# A helical minibinder against a bacterial DUF7662 domain

The surface covered by the binder comprises a short helix, the loop that follows it and several neighbouring strands, and it mixes polar, charged and hydrophobic side chains. It belongs to a bacterial DUF7662 domain-containing protein, and the binder is a helical miniprotein of 89 residues.

Target sequence: MAKQPEFKKYLPLEEWFAHQPKRLKEIELSFDQVEEILGAPLPASATKLQTWWTNFHPKIQSHRTAWLNNGWIVAKFDLAARRVKFVQGSVDKKC

Starting binder: SMEKEKIIKKIMKLVKKLAKRISKKKAKKFIKKIEKNLKKLSVEKLKLLLKQAEIYVKVAKNMKSPENVEGLLNNFIIAIFSMLFEDDD

The two are predicted to dock like this:
Amino acid sequence: MAKQPEFKKYLPLEEWFAHQPKRLKEIELSFDQVEEILGAPLPASATKLQTWWTNFHPKIQSHRTAWLNNGWIVAKFDLAARRVKFVQGSVDKKC
Amino acid sequence: SMEKEKIIKKIMKLVKKLAKRISKKKAKKFIKKIEKNLKKLSVEKLKLLLKQAEIYVKVAKNMKSPENVEGLLNNFIIAIFSMLFEDDD
Repeated sequence: MAKQPEFKKYLPLEEWFAHQPKRLKEIELSFDQVEEILGAPLPASATKLQTWWTNFHPKIQSHRTAWLNNGWIVAKFDLAARRVKFVQGSVDKKC
Repeated sequence: SMEKEKIIKKIMKLVKKLAKRISKKKAKKFIKKIEKNLKKLSVEKLKLLLKQAEIYVKVAKNMKSPENVEGLLNNFIIAIFSMLFEDDD
């Protein structure tokens, strides 16, 4: 499967993170809220695989750039509860 | 190699900083598991993990809850295993 459609799928999430207040330190979302932001359901891998929610993976990661490019990292997640918590990272792209 | 060992020592110093924020029993388990598996990774992958550990220590300074710090350590372990399994494909 081509990689380009996956990048476009997560652009709404990346835009959502880009518009968060800069003073905000933590964001917790349900998977339902993530799907609302995306305008589409999460893939089965996001609900079944812990590695989907890690912050680094050596392979190309289209979905992780949605939060990483905006200086956010996943602090914790719960697949059974369908929740994820993001915290501000130290990505220097922001001022 | 000596470069590999130096990077692992740097990572473990940062991991131990995070581990001070959780119970001693859990900290000991995280430290042992992380160090064992770091030794299996290439220098390239270790450099990525060092950068991640540096970020986690900085972020953890703003965390009040040991649960959130434990989450970062668990995320770190999952990332290590993801990198280990990459060679089995």

All structures and outcomes here are computational, with each verdict drawn from a model's assessment of the predicted interface and none from an assay. Each mutant is made from the working design, the best so far, and compared with it. Mutations are always in the binder, and target residues are identified as such. The starting binder cannot be placed on the target with confidence.

## 1. L48M and I55L

With L48M and I55L, both in helix 3, computed binding goes up, and this mutant becomes the working design. A credible complex now appears, with M48 against target F56 and L55 grazing target I73. Flexible methionine may adapt well to the aromatic ring, although either mutation could be responsible.

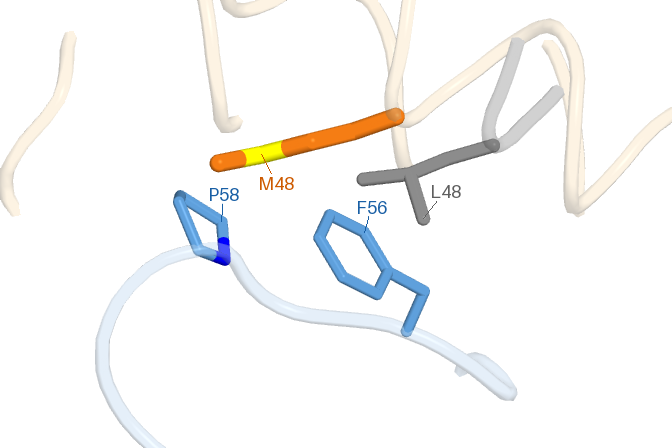
L48M beside target F56 and P58, with the old side chain in gray, the new one in orange and target residues in blue. Only one of the repeated predictions is pictured each time, with dashes for its possible hydrogen bonds; the discussion ignores those that don't recur across predictions.

## 2. G71S and D87E

G71S in helix 4, paired with D87E in the tail, gives a poorer predicted binder. G71 lies just within reach of target A75 and K76, while D87 has no lasting contact. The mutant's placement is uncertain. A side chain at 71 may crowd the target strand, but the pair does not isolate that effect.

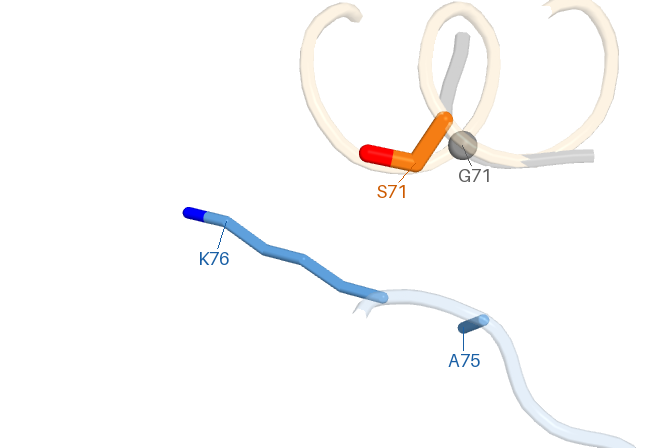
G71S near target A75 and K76.

## 3. Q52F, Y56Q, N68K and N75Q

Combining Q52F and Y56Q in helix 3 with N68K and N75Q in helix 4 makes predicted binding much weaker. No reliable complex remains.

All the original residues engage the target. Q52 rests on target F56, and Y56 lies against target I73 while hydrogen-bonding to target N55. N68 hydrogen-bonds to target E26 and K85, and N75 meets target T54 and bonds to the backbone of target N55. Removing the tyrosine ring, setting lysine near another lysine or lengthening the amide at 75 could each be costly.

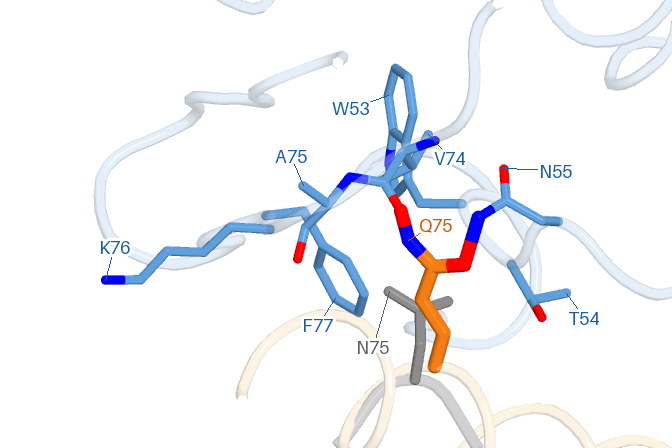
N75Q among target W53 to N55 and V74 to F77.

## 4. S82N and D88E

The mutant with S82N in helix 4 and D88E in the tail underperforms in silico. S82 sits against target T51, and D88 only brushes target T51 and H57. The new binding mode is unresolved, though asparagine may be too bulky for the space serine occupies.

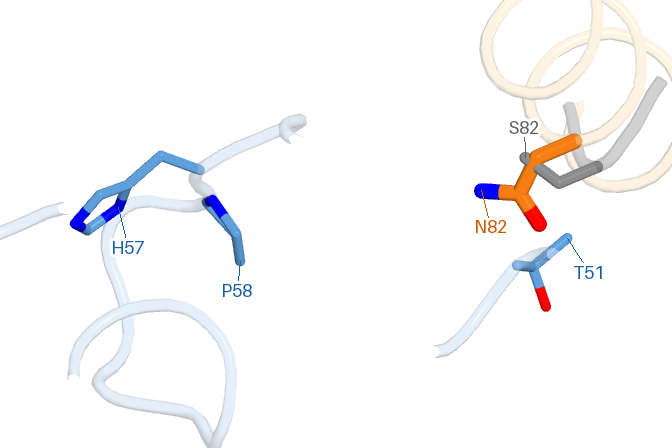
S82N beside target T51, H57 and P58.

## 5. V59K and S82V

Computed binding goes down sharply with V59K in helix 3 and S82V, and the model no longer settles on a complex. V59 normally covers target I73 and G89, a nonpolar patch ill suited to a charged amine. Valine at 82 also adds a branch next to target T51, so either mutation may contribute.

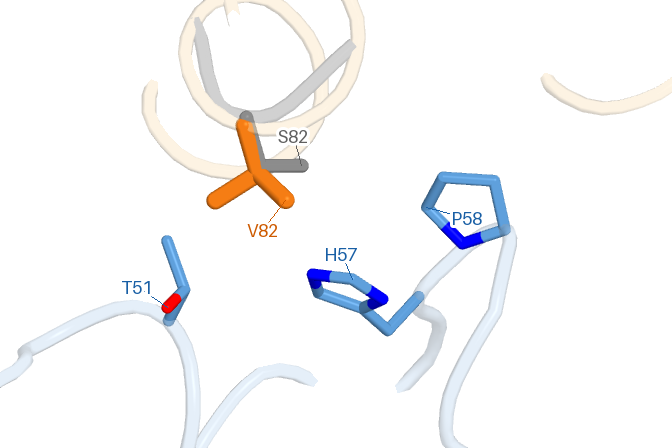
S82V, laid onto the earlier design's pose, near target T51, H57 and P58.

## 6. A79K

A79K, alone in helix 4, scores far below the working design. Alanine makes glancing contact with target T54 and F56, whereas the lysine mutant cannot be positioned reliably. A long, charged side chain probably finds neither room nor enough water so near the ring.

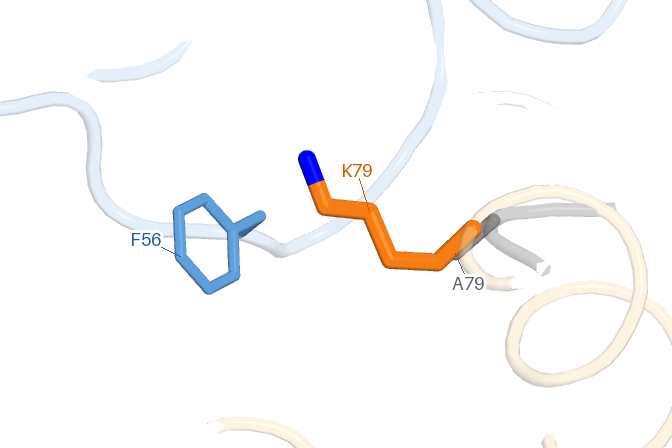
A79K next to target F56.

## 7. M83F

Predicted binding is weaker with M83F in helix 4. Methionine lies against target F56 and P58, and its replacement leaves the complex in doubt. Both side chains are hydrophobic, which suggests that shape matters: a rigid ring may not fit where a flexible chain does.

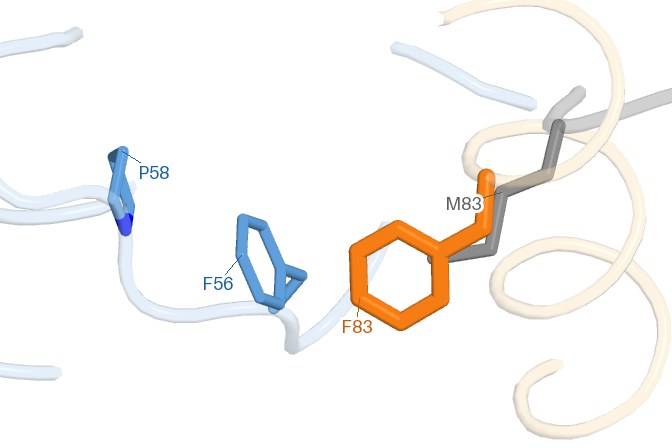
M83F beside target F56 and P58.

## 8. L72A, S82T and D89S

L72A and S82T in helix 4, with the terminal D89S, make a poorer predicted binder. Its placement is unreliable, so the mutations of mutant 1 remain the only ones kept. L72 skirts target I73, V74 and A75, S82 meets target T51, and D89 brushes target S45, L49 and W52. Once again a larger residue at 82 accompanies a decline, but trimming the leucine is also a plausible cause.

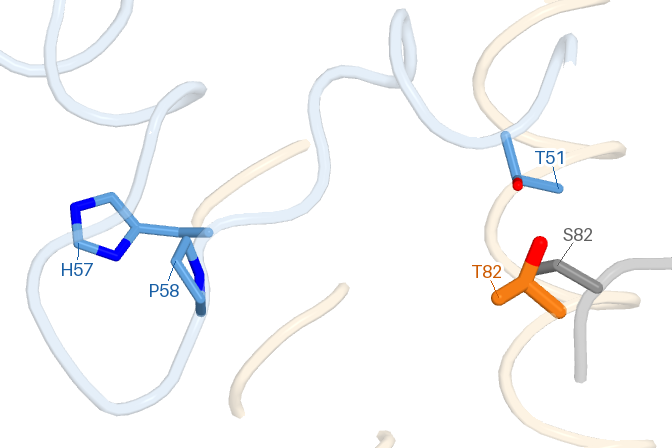
S82T near target T51, H57 and P58.

## 9. A79T

The single mutation A79T outperforms the working design in silico and is carried forward. Alanine's marginal contacts with target T54 and F56 give way to firm contact between threonine and that phenylalanine. Taken with A79K, this suggests room for a little more volume, provided the residue stays compact and uncharged.

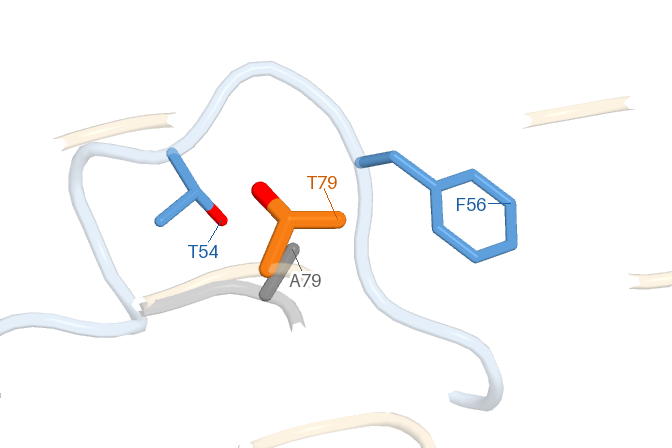
A79T beside target T54 and F56.

## 10. E67D and N68T

Computed binding goes up with E67D and N68T at the start of helix 4, and both are kept. E67 forms a salt bridge with target K76, which the shorter aspartate scarcely reaches. T68 retains asparagine's hydrogen bond to target K85 but not the one to target E26, which binder M63 now contacts. The lost polar interactions are evidently dispensable here, and shorter side chains may let the helix settle more comfortably.

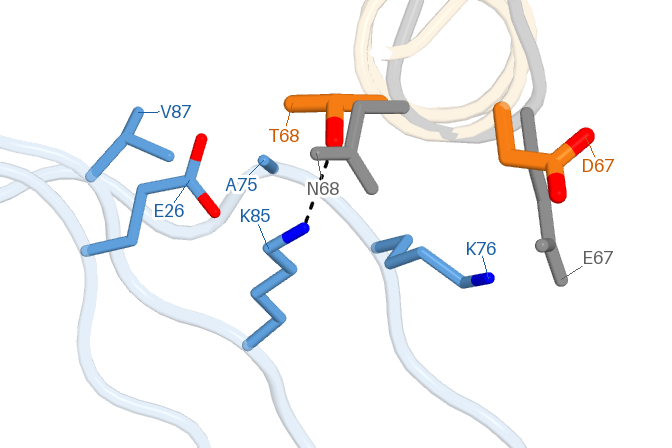
N68T and E67D among target E26, A75, K76, K85 and V87.

## 11. E5K, K58R, M63I and I78V

The combination of E5K, K58R, M63I and I78V is a better predicted binder and becomes the working design. Position 5, in helix 1, stays clear of the interface. In helix 3, K58 rests on target V91, while R58 only skims target G89 and V91.

Loop residue I63 keeps methionine's contact with target V87 but leaves target E26. In helix 4, V78 still meets target Q50, T51 and T54, though no longer target F77. Binder T68 now nestles against target K85. These mostly reduced contacts do not readily explain the gain.

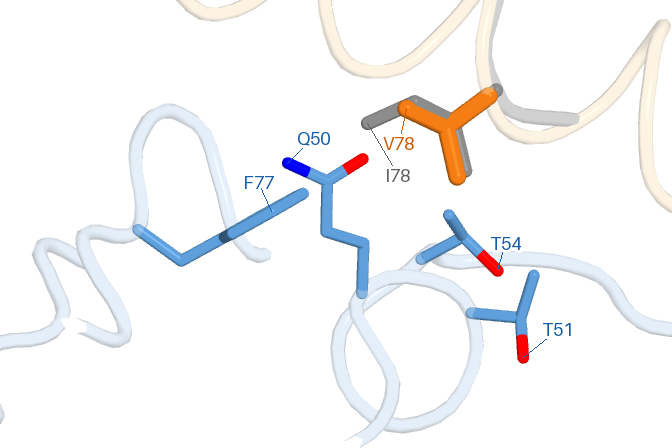
I78V among target Q50, T51, T54 and F77.

## 12. L55R, Y56H and N75T

With L55R, Y56H and N75T, predicted binding is far weaker. R55 goes beyond leucine's light contacts, lying against target L68 and I73 and hydrogen-bonding to the backbone of the former. H56 preserves tyrosine's contacts with target N55 and I73. T75 still touches target T54 but loses the hydrogen bond that N75 now makes to the backbone of target V74.

Binder N62 and L72 gain contacts, while binder E86 leaves target P58 and K59. The additions do not compensate, perhaps because threonine is too short to satisfy the target backbone as asparagine does.

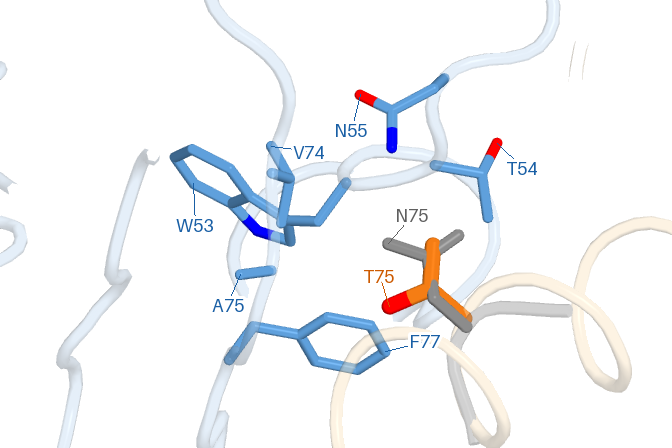
N75T among target W53, T54, N55, V74, A75 and F77.

## 13. Q52R, L55I and I63Q

Q52R, L55I and I63Q together score well below the working design. Q52 at this stage lightly touches target N55 and F56, whereas R52 lies against target N55 and V91. Residue 55 also shifts to target V91 from target I73 and G89, and Q63 stays on target V87.

Binder D87 gains a hydrogen bond to target T51, but binder T68, N75 and E86 lose their close fit with target K85, T54 and P58, respectively. Such scattered losses suggest that the whole binder sits differently.

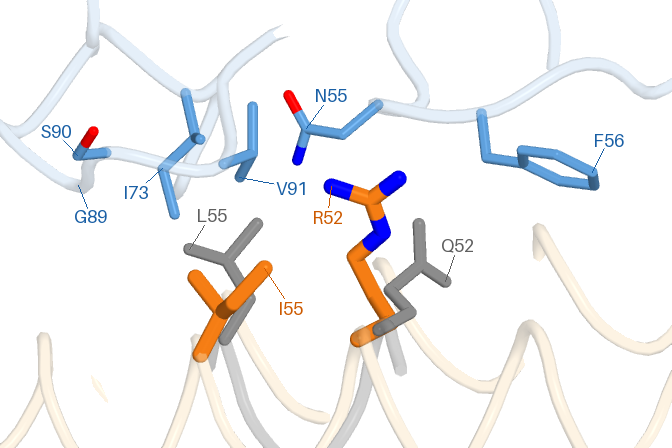
Q52R and L55I near target N55, F56, I73, G89, S90 and V91.

## 14. E35K and E86L

E35K in helix 2 and E86L in the tail leave computed binding essentially unchanged, and the pair is not kept. Position 35 lies off the interface. E86 contacts target P58 and forms a salt bridge with target K59, while leucine rests on target H57 and P58. Nonpolar contact with these rings may roughly repay the lost ion pair.

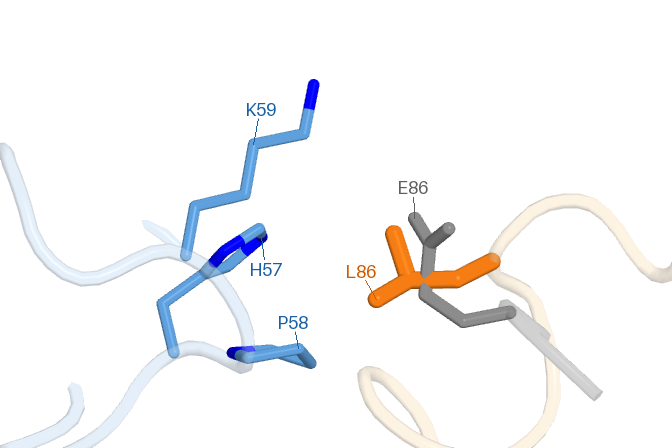
E86L beside target H57, P58 and K59.

## 15. N75H and M83N

The N75H and M83N mutant underperforms markedly in silico. Histidine exchanges the hydrogen bond to the backbone of target V74 for one to that of target W53, and spreads across target T54, N55, V74 and F77. The short, polar N83 loses methionine's hold on target F56.

Binder L55 moves closer to target I73, but binder V78 leaves target T54, and binder E86 leaves target P58 and K59. The bulkier histidine may displace the helix, and uncovering the phenylalanine may add to the cost.

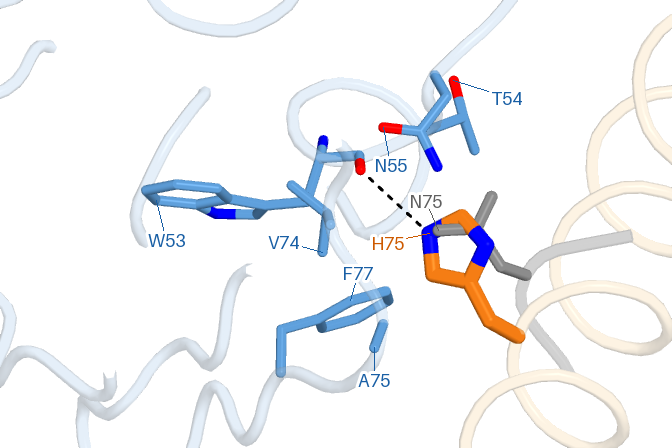
N75H among target W53, T54, N55, V74, A75 and F77.

## 16. E44R, I77T and E86L

Predicted binding is stronger with E44R in helix 3, I77T in helix 4 and E86L, and all are carried forward. Neither 44 nor 77 engages the target, before or after. L86 again trades the salt bridge for contact with target H57 and P58, and binder N75 now reaches target F77. Since E86L brings no net gain in mutant 14, the accompanying mutations may act indirectly, in a way the contacts do not reveal.

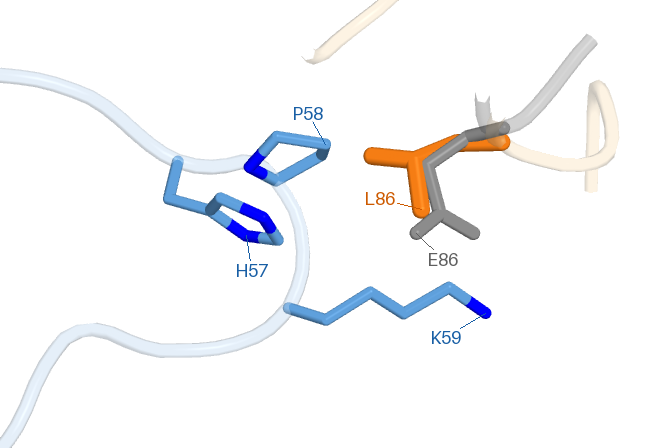
E86L with target H57, P58 and K59.

## 17. S82A and D87P

The mutant carrying S82A and D87P scores level with the working design and is set aside. Alanine meets target T51 as serine does, and position 87 remains detached. The hydroxyl at 82 thus appears unnecessary. Small size may be what counts, although the larger replacements all come with other mutations.

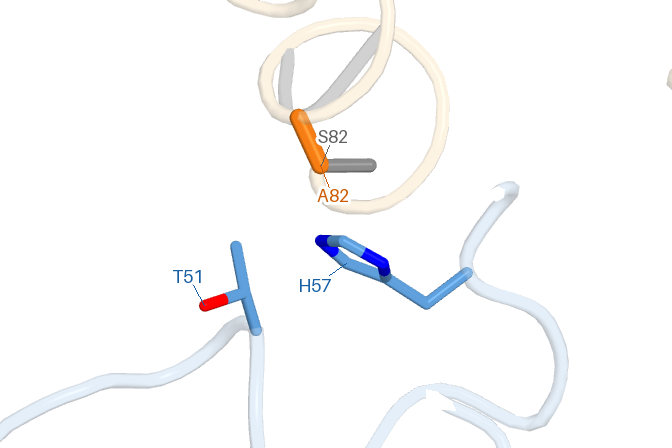
S82A beside target T51 and H57.

## 18. M48E and L72R

Computed binding goes down steeply with M48E and L72R, and no trustworthy complex is found. M48 covers target F56, while L72 by now lies against target A75 and shares a backbone-to-backbone hydrogen bond with it. Arginine could in principle keep that bond, so the likelier problem is placing charged side chains against nonpolar surfaces.

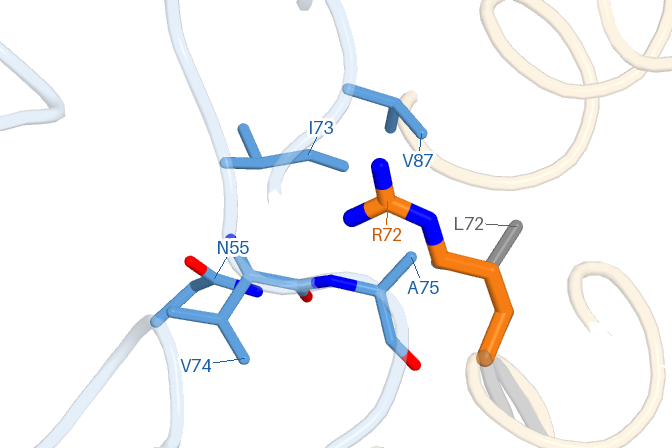
L72R, laid onto the earlier design's pose, near target N55, I73, V74, A75 and V87.

## 19. K4R

K4R in helix 1 makes no appreciable difference to predicted binding and is not adopted. Neither side chain engages the target, and the positive charge is conserved.

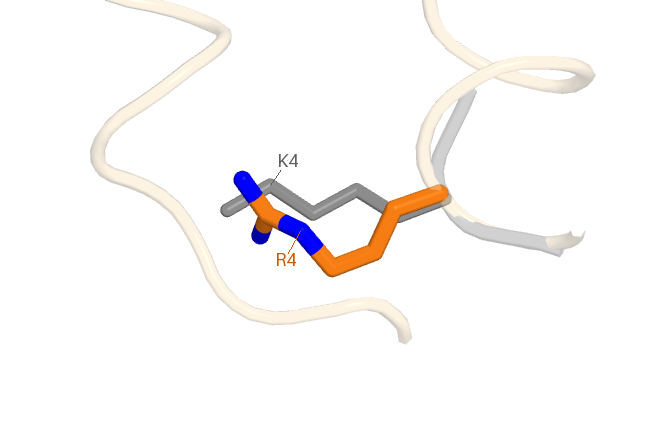
K4R, with no target residue close enough to be drawn.

## The final design

Mutant 16 is the best overall and retains the mutations of mutants 1, 9, 10 and 11. It is a far better predicted binder than the start, and its interface is modelled with confidence.

Final binder: SMEKKKIIKKIMKLVKKLAKRISKKKAKKFIKKIEKNLKKLSVRKLKMLLKQAELYVRVAKNIKSPDTVEGLLNNFTVTIFSMLFLDDD

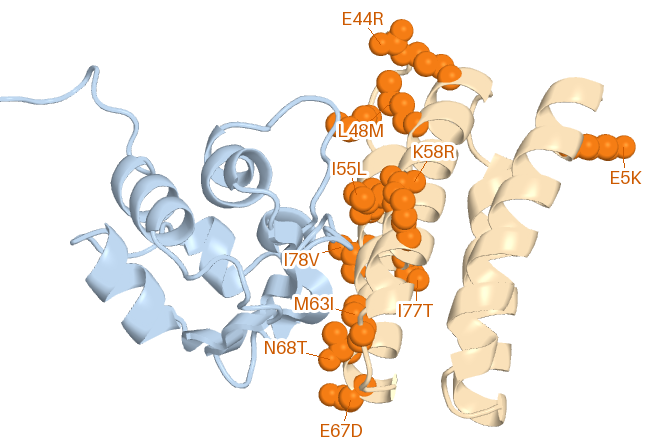
The final complex, with the target pale blue, the binder pale orange and side chains that differ from the start as orange spheres.

## What this target wants

The predictions favor a close, uncharged enclosure of target F56 by binder M48, Q52, T79 and M83. Single mutations give the clearest guidance: compact threonine at 79 over alanine or lysine, and flexible methionine at 83 over phenylalanine.

Along the target strands, the favored designs have nonpolar V59, I63 and L72 covering target I73, V87, G89 and A75. Polar contacts come from binder Y56 to target N55, T68 to target K85, and N75 to the backbone of target V74. Against the target helix, they have a branched hydrophobic residue at 78 and serine or alanine at 82, with L86 on the adjoining loop.

The predictions argue against charge at 48, 59, 72 and 79, bulk at 82 and replacement of N75, though most of this evidence comes from combined mutations. The salt bridges to target K59 and K76 appear expendable, and a snug fit seems to matter more than additional contacts.